Designing a nanobody against a mussel CUB domain-containing protein

The target, from the CUB domain-containing protein of Mytilus galloprovincialis: MSPNYPSNYYDNAVISWSHRTDEGRRFVILAIVIDLEETFDWLKVYHRPDKITELASWTGTLYSENVYSRDNYVYIEFTSDGSRTSMGFQIVVFPE

The starting nanobody, numbered sequentially along its chain: EVQLVESGGGLVQAGGSLRLSCVASGITFGNNNVAWYRQPPGNERDWVATIYREYTFYADSVKGRFTVSRDNAKNTLYLQMNSLEPEDTATYYCWDQRNKIWGQGTLVTVSS

Folding the sequences together gives this model.
Amino acid sequence: MSPNYPSNYYDNAVISWSHRTDEGRRFVILAIVIDLEETFDWLKVYHRPDKITELASWTGTLYSENVYSRDNYVYIEFTSDGSRTSMGFQIVVFPE
Amino acid sequence: EVQLVESGGGLVQAGGSLRLSCVASGITFGNNNVAWYRQPPGNERDWVATIYREYTFYADSVKGRFTVSRDNAKNTLYLQMNSLEPEDTATYYCWDQRNKIWGQGTLVTVSS
């Protein structure tokens, strides 16, 4: 499940998502739009909520990107420390 | 050498249609993440559409009017643009995520 309305995000936000599918399947995480305040605001993709294994780390302005989960679970976190905002992000998460 | 070459742009009346092509050489599109962007005169590049495997995604401004597709036998990405409006006037670029490269662009001008 993906955010369907990324727009300007608010300062000091921490928002997280987790997704699980059937065993033996994996997730594709497509970053359609990334427009974040570089180095201050991050969209990060982790293997587990303990945040030990980082699969992707996105900041700044990026064009269409993707990453795969290691197994049937993925944890995604958006953090903003910022005094400024940008257009935000749009990602799509789906099993394959 | 990896290269993307767009074509199919031109001048068209509002309400008309165009089909853009992006031919890849030196790489194979396959199921990769490839996308169309556009740059209106004097503005930043804006996302238009993405295709990844059988999945397609569109900017709200073009949903229902534009269709992205690809023909792997021809190693070509397409953008079918219908019901064109003057606001669609831009240089259209294809983007290949895996190799991080752009094409040269093809100009589309929509007259009212």
């Amino acid at each position: 499940m993906s955010p369907n309305y990324p727009s300007n995000y608010y300062d000091n936000a921490v928002i997280s998502w987790s997704h699980r599918t059937d065993e033996g399947r994996r997730f594709v995480i497509l970053a359609i739009v990334i427009d974040l305040e570089e180095t201050f605001d991050w969209l990060k993709v982790y293997h587990r909520p303990d945040k030990i294994t980082e699969l992707a780390s996105w900041t700044g302005t990026l064009y269409s990107e993707n990453v795969y989960s290691r197994d049937n679970y993925v944890y995604i976190e958006f953090t903003s420390d910022g005094s400024r905002t940008s257009m935000g992000f749009q990602i799509v998460v789906f099993p394959e | 050498e990896v290269q993307l070459v767009e074509s199919g742009g031109g001048l068209v009346q509002a309400g008309g249609s165009l089909r853009l092509s992006c031919v890849a050489s030196g790489i194979t599109f396959g199921n990769n993440n490839v996308a169309w962007y556009r740059q209106p005169p004097g503005n930043e590049r804006d996302w238009v559409a993405t295709i990844y495997r059988e999945y397609t995604f569109y900017a709200d401004s073009v949903k229902g009017r534009f269709t992205v597709s690809r023909d792997n036998a021809k190693n070509t990405l397409y953008l079918q643009m219908n019901s064109l409006e003057p606001e669609d006037t831009a240089t259209y670029y294809c983007w290949d995520q895996r190799n991080k490269i752009w094409g040269q662009g093809t100009l589309v001008t929509v007259s009212s």

All structures and outcomes here are computed rather than measured, with each predicted complex scored at its binding interface.

What does Y52N do in the binder's CDR2? The candidate scores below the starting design, which remains the reference. The tyrosine packs against target V28 and F94 and hydrogen bonds to target Y68, whereas with asparagine no reliable binding mode emerges. The smaller side chain probably leaves that hydrophobic patch uncovered.

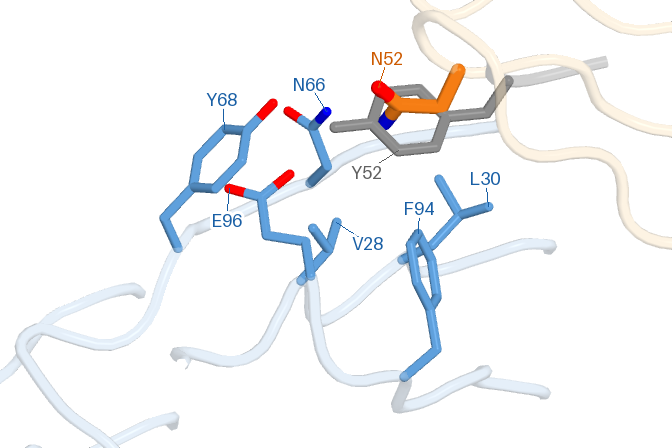
Y52N near target V28, Y68 and F94, with the old side chain in gray, the new one in orange and target residues in blue. Throughout, dashed lines are the polar contacts of just the one model drawn; only those that persist from model to model count as bonds in the text.

How does R53Y+F57I fare, also in CDR2? It is expected to reduce affinity. In the reference, binder R53 forms a salt bridge with target E96, and binder F57 lies against target L30, I32 and V92. Tyrosine has no charge and isoleucine is smaller than phenylalanine, but the candidate's placement is uncertain and neither substitution can be blamed alone.

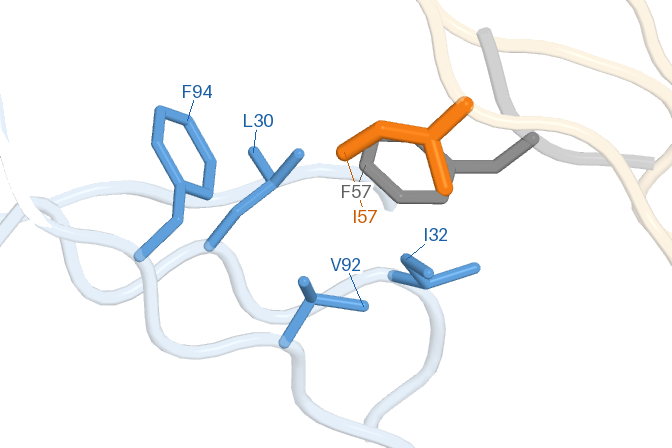
F57I beside target L30, I32, V92 and F94.

What about a larger ring in CDR2, Y55W? The score is essentially unchanged, and the tyrosine stays. Tryptophan keeps the contact with target F94 and also reaches target E96, an addition that appears to be worth little.

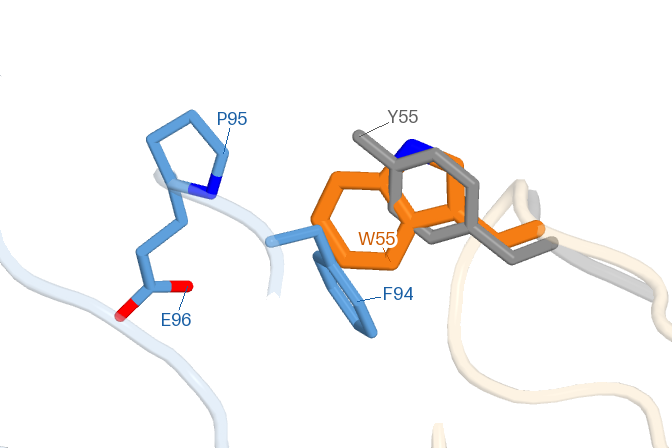
Y55W next to target F94, P95 and E96.

What happens with Y52N+F57M? This candidate scores far above the reference and replaces it. Binder N52 only grazes target N66 and Y68, while M57 lies on target L30 and F94, no longer on I32 and V92. The surrounding contacts rearrange too. Binder T50 gains packing on target L30 and a hydrogen bond to target S64, and binder E54 now bonds to target Y68. Binder N33 loses its bond to the S64 side chain, and R53 its salt bridge.

Since Y52N alone scores lower and F57M is not tested alone, the credit belongs to the pair. A smaller residue at 52 and a flexible one at 57 may together let CDR2 settle differently on the target's strands.

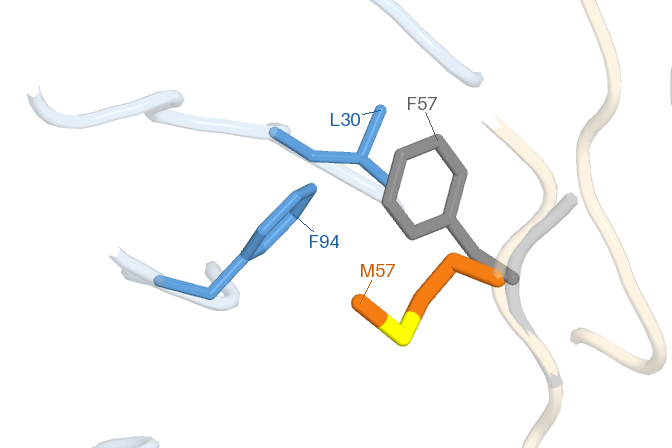
F57M with target L30 and F94, the old binder laid onto the new pose.

Does F29L in CDR1 make a difference? It scores about level with the new reference and is not kept. Neither side chain makes lasting contact with the target, which fits the lack of effect.

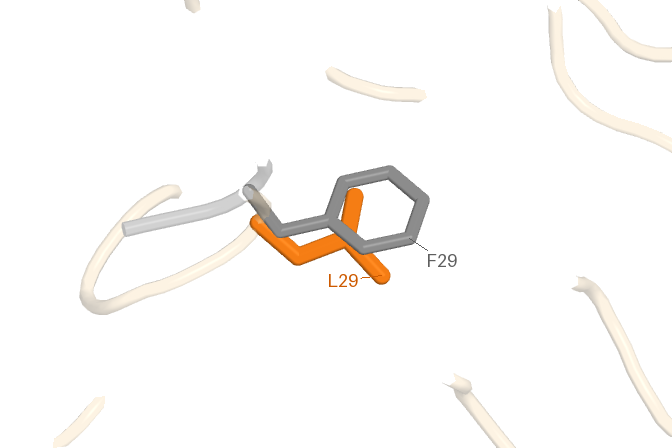
F29L, with no target residue close enough to draw.

And V34A, further along CDR1? Again the predicted affinity hardly moves, and the reference stands. Neither valine nor alanine engages the target consistently, so the interface has little to lose or gain.

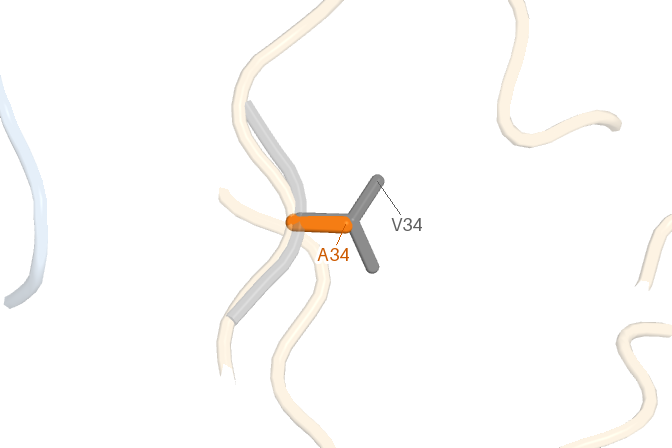
V34A, with no target residue in range.

What of its neighbor, with N33H? The candidate falls below the reference. Binder N33 hydrogen bonds to the backbone of target S64 and to target N66, while histidine merely rests against N66. Binder T50 and M57 also lose their packing on target L30, and T50 its bond to target S64, although binder Q97 gains contact with S64. The ring seems to disturb a polar network that the compact amide fits.

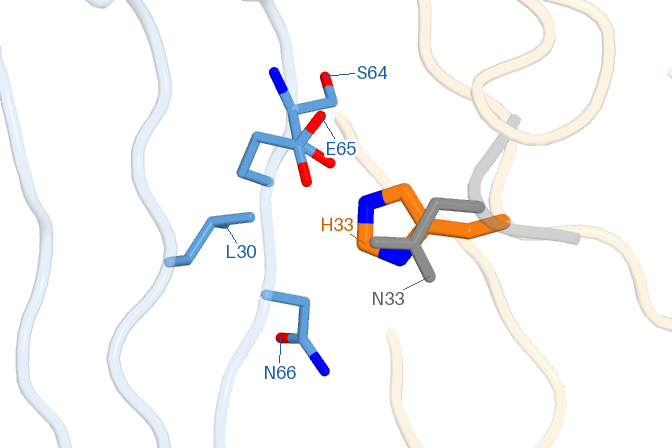
N33H among target L30, S64, E65 and N66.

How do two serines in CDR2, T50S+N52S, compare? They are expected to lower affinity. Binder T50 both packs on target L30 and bonds to target S64, but S50 scarcely reaches either, and S52 gives up the light contact with target N66 and Y68. Binder N33 loses its bond to N66, while binder Q97 picks up S64. Threonine's methyl group may matter, though the two substitutions cannot be separated.

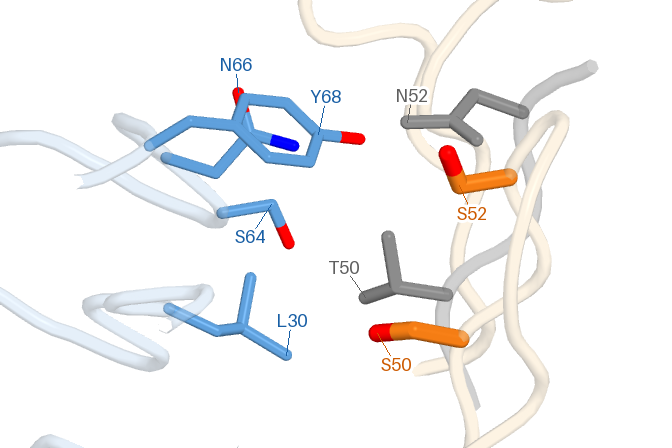
T50S+N52S facing target L30, S64, N66 and Y68.

Where does N33Y+T50D land? It scores far below the reference, and the complex cannot be modelled with confidence. Both original residues hydrogen bond to target S64. A bulky ring at 33 could crowd that site, and a carboxylate at 50 would suit the hydrophobic target L30 poorly. Either or both may be responsible.

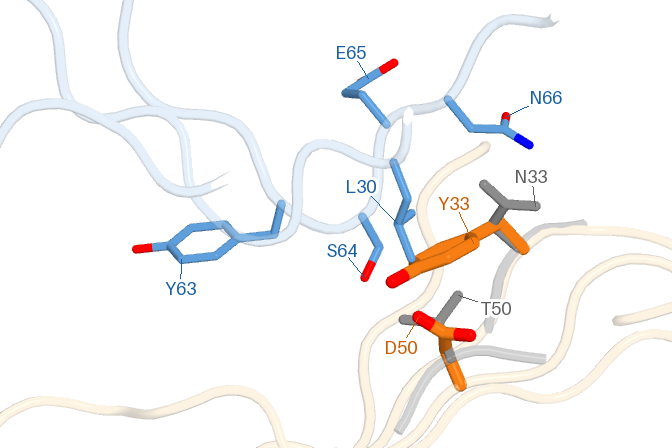
N33Y+T50D laid onto the earlier design's pose, near target L30, S64 and N66.

What follows from A35V+K100D, in CDR1 and CDR3? Predicted affinity drops steeply, and no dependable pose is found. Binder A35 just brushes target S64, and binder K100 forms a salt bridge with target E65. Aspartate would turn that attraction into repulsion, a plausible cause, although the larger valine may contribute.

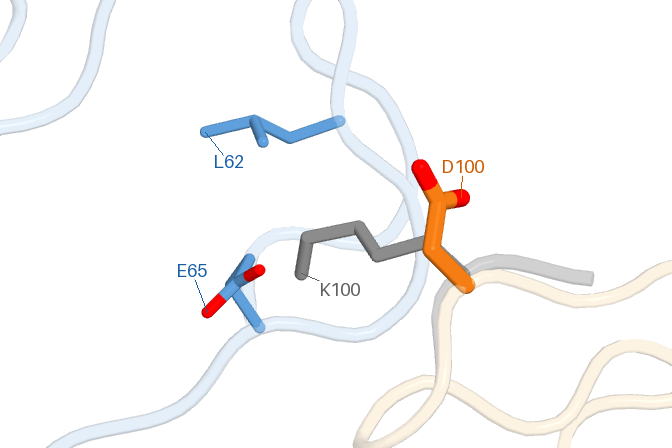
K100D laid onto the earlier design's pose, by target L62 and E65.

What does Y55Q bring? It is expected to reduce affinity greatly. In the present reference, binder Y55 covers target V28 and F94 and hydrogen bonds to target N66, while the glutamine candidate has no trustworthy placement. Glutamine can hydrogen bond but has no broad, flat face, which suggests that the ring is what counts.

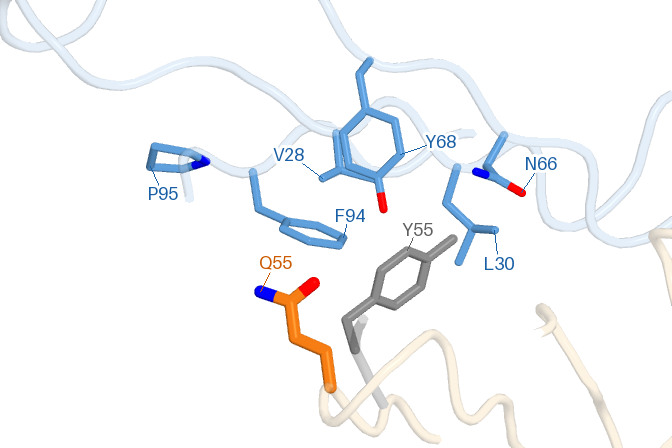
Y55Q near target V28, N66, Y68 and F94.

Does R98K in CDR3 matter? The candidate scores much the same as the reference and is set aside. The positive charge is conserved, and neither residue holds a stable contact with the target.

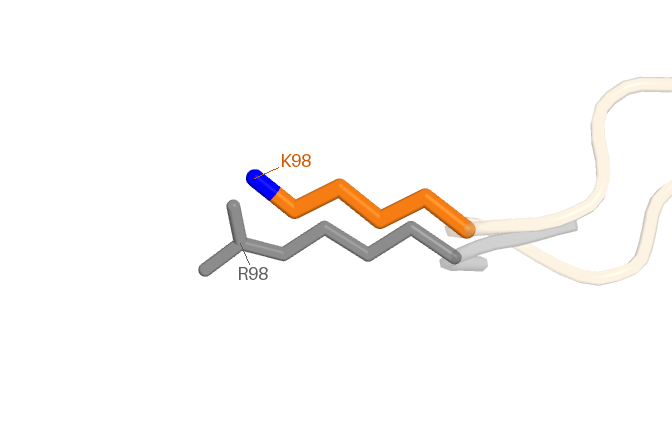
R98K, with no target residue near enough to show.

What is the effect of E54M in CDR2? It scores below the reference. Binder E54 accepts a hydrogen bond from target Y68, and methionine can only lean against that residue. The polar bond is apparently worth more than the packing that replaces it.

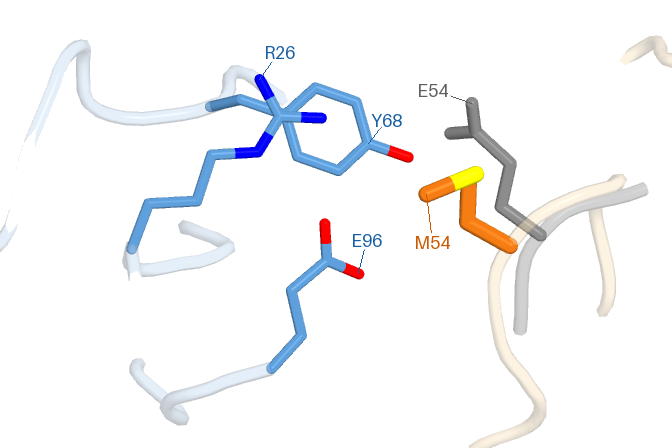
E54M with target R26, Y68 and E96.

How about N33R+Y55M? A large loss of affinity is predicted, with no convincing pose. The pair removes both the amide that bonds to target S64 and N66 and the ring that covers target V28 and F94. Each position has already scored lower when substituted alone, so both may share in the loss.

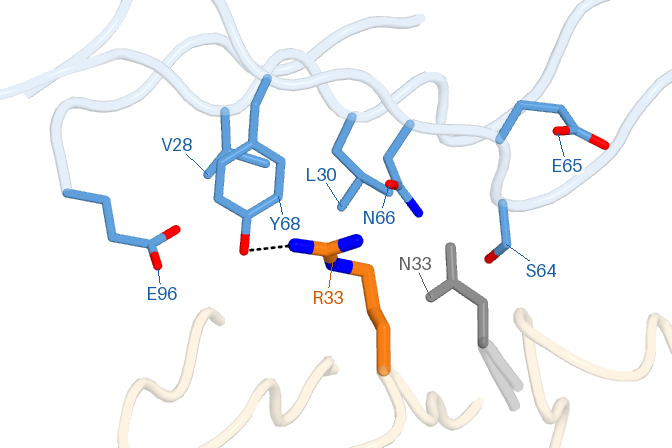
N33R near target S64, E65 and N66.

What if tyrosine returns to 52 and also enters CDR3, in N52Y+Q97Y? The score falls far below the reference, and the binding mode is left unresolved. Binder N52 makes only slight contact with target N66 and Y68, whereas binder Q97 lies against target E65 and hydrogen bonds to it. Tyrosine may no longer fit the rearranged CDR2, or may be too bulky beside E65; this candidate cannot tell us which.

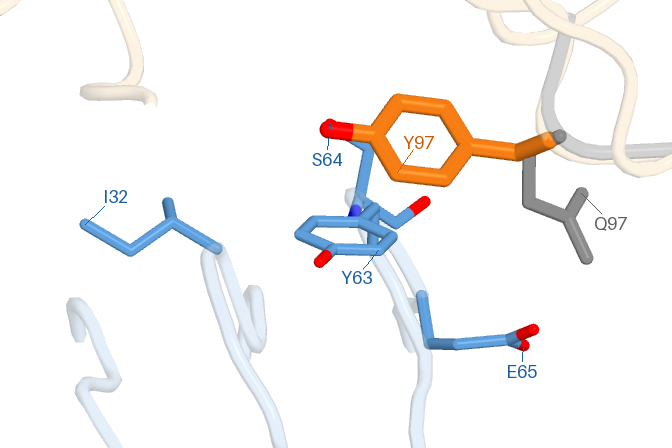
Q97Y laid onto the earlier design's pose, near target Y63, S64 and E65.

What does Y55W do on the current reference? It is expected to enhance affinity, and the candidate becomes the new reference. Tryptophan retains the packing on target V28 and F94, extends it to target L30 and N66, and hydrogen bonds to target Y68 in place of N66. Binder T50 also gains packing on target S64.

Why was the same substitution neutral earlier? Binder Y52 then occupied target V28 and Y68. With Y52N+F57M in place, position 55 presumably has access to a surface that a larger ring can use.

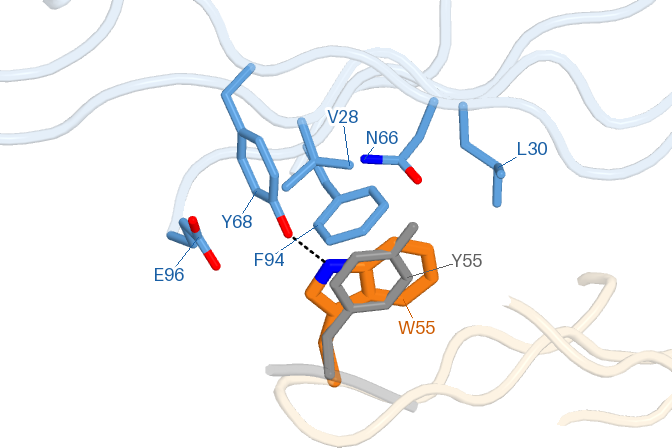
Y55W among target V28, L30, N66, Y68 and F94.

What comes of K100Y in CDR3? It scores far below the reference. Tyrosine packs against target E65 and hydrogen bonds to it, but the lysine's salt bridge is gone. Together with the candidate carrying aspartate here, this suggests that E65 needs a positively charged partner.

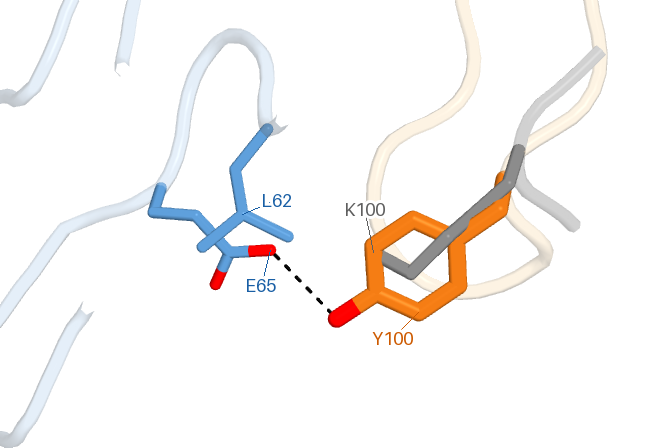
K100Y beside target L62 and E65.

The best design overall carries Y52N+Y55W+F57M. It scores far above the starting nanobody, and its interface is predicted with confidence.

Its sequence is: EVQLVESGGGLVQAGGSLRLSCVASGITFGNNNVAWYRQPPGNERDWVATINREWTMYADSVKGRFTVSRDNAKNTLYLQMNSLEPEDTATYYCWDQRNKIWGQGTLVTVSS

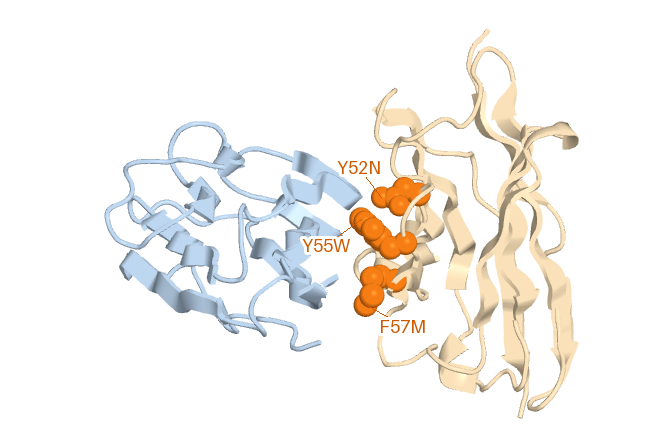
The final complex, with the target in pale blue, the binder in pale orange and the side chains that differ from the start as orange spheres.

So what does this target want from a binder? The predictions favor covering the hydrophobic patch of target V28, L30, I32, V92 and F94. That means a large aromatic residue at binder position 55, best tryptophan when paired with N52 and M57, alongside framework W47. Binder Y37, W95 and W102 pack on target Y63, although these three, like W47, are never varied.

Beside that patch, the predictions favor well-fitted polar partners: binder N33 for target S64 and N66, binder T50 for target S64 and L30, binder E54 for target Y68, and binder Q97 with a positive K100 for target E65. E54 does sit near the like-charged target E96, yet it scores above methionine.

They argue against larger residues at binder position 33, losing the ring at 55, trading away the hydrogen bond at 54 or removing the charge at 100. The substitutions tried at 29, 34 and 98 change little. Within CDR2, substitutions are best judged together, because the predicted value of each depends on its neighbors.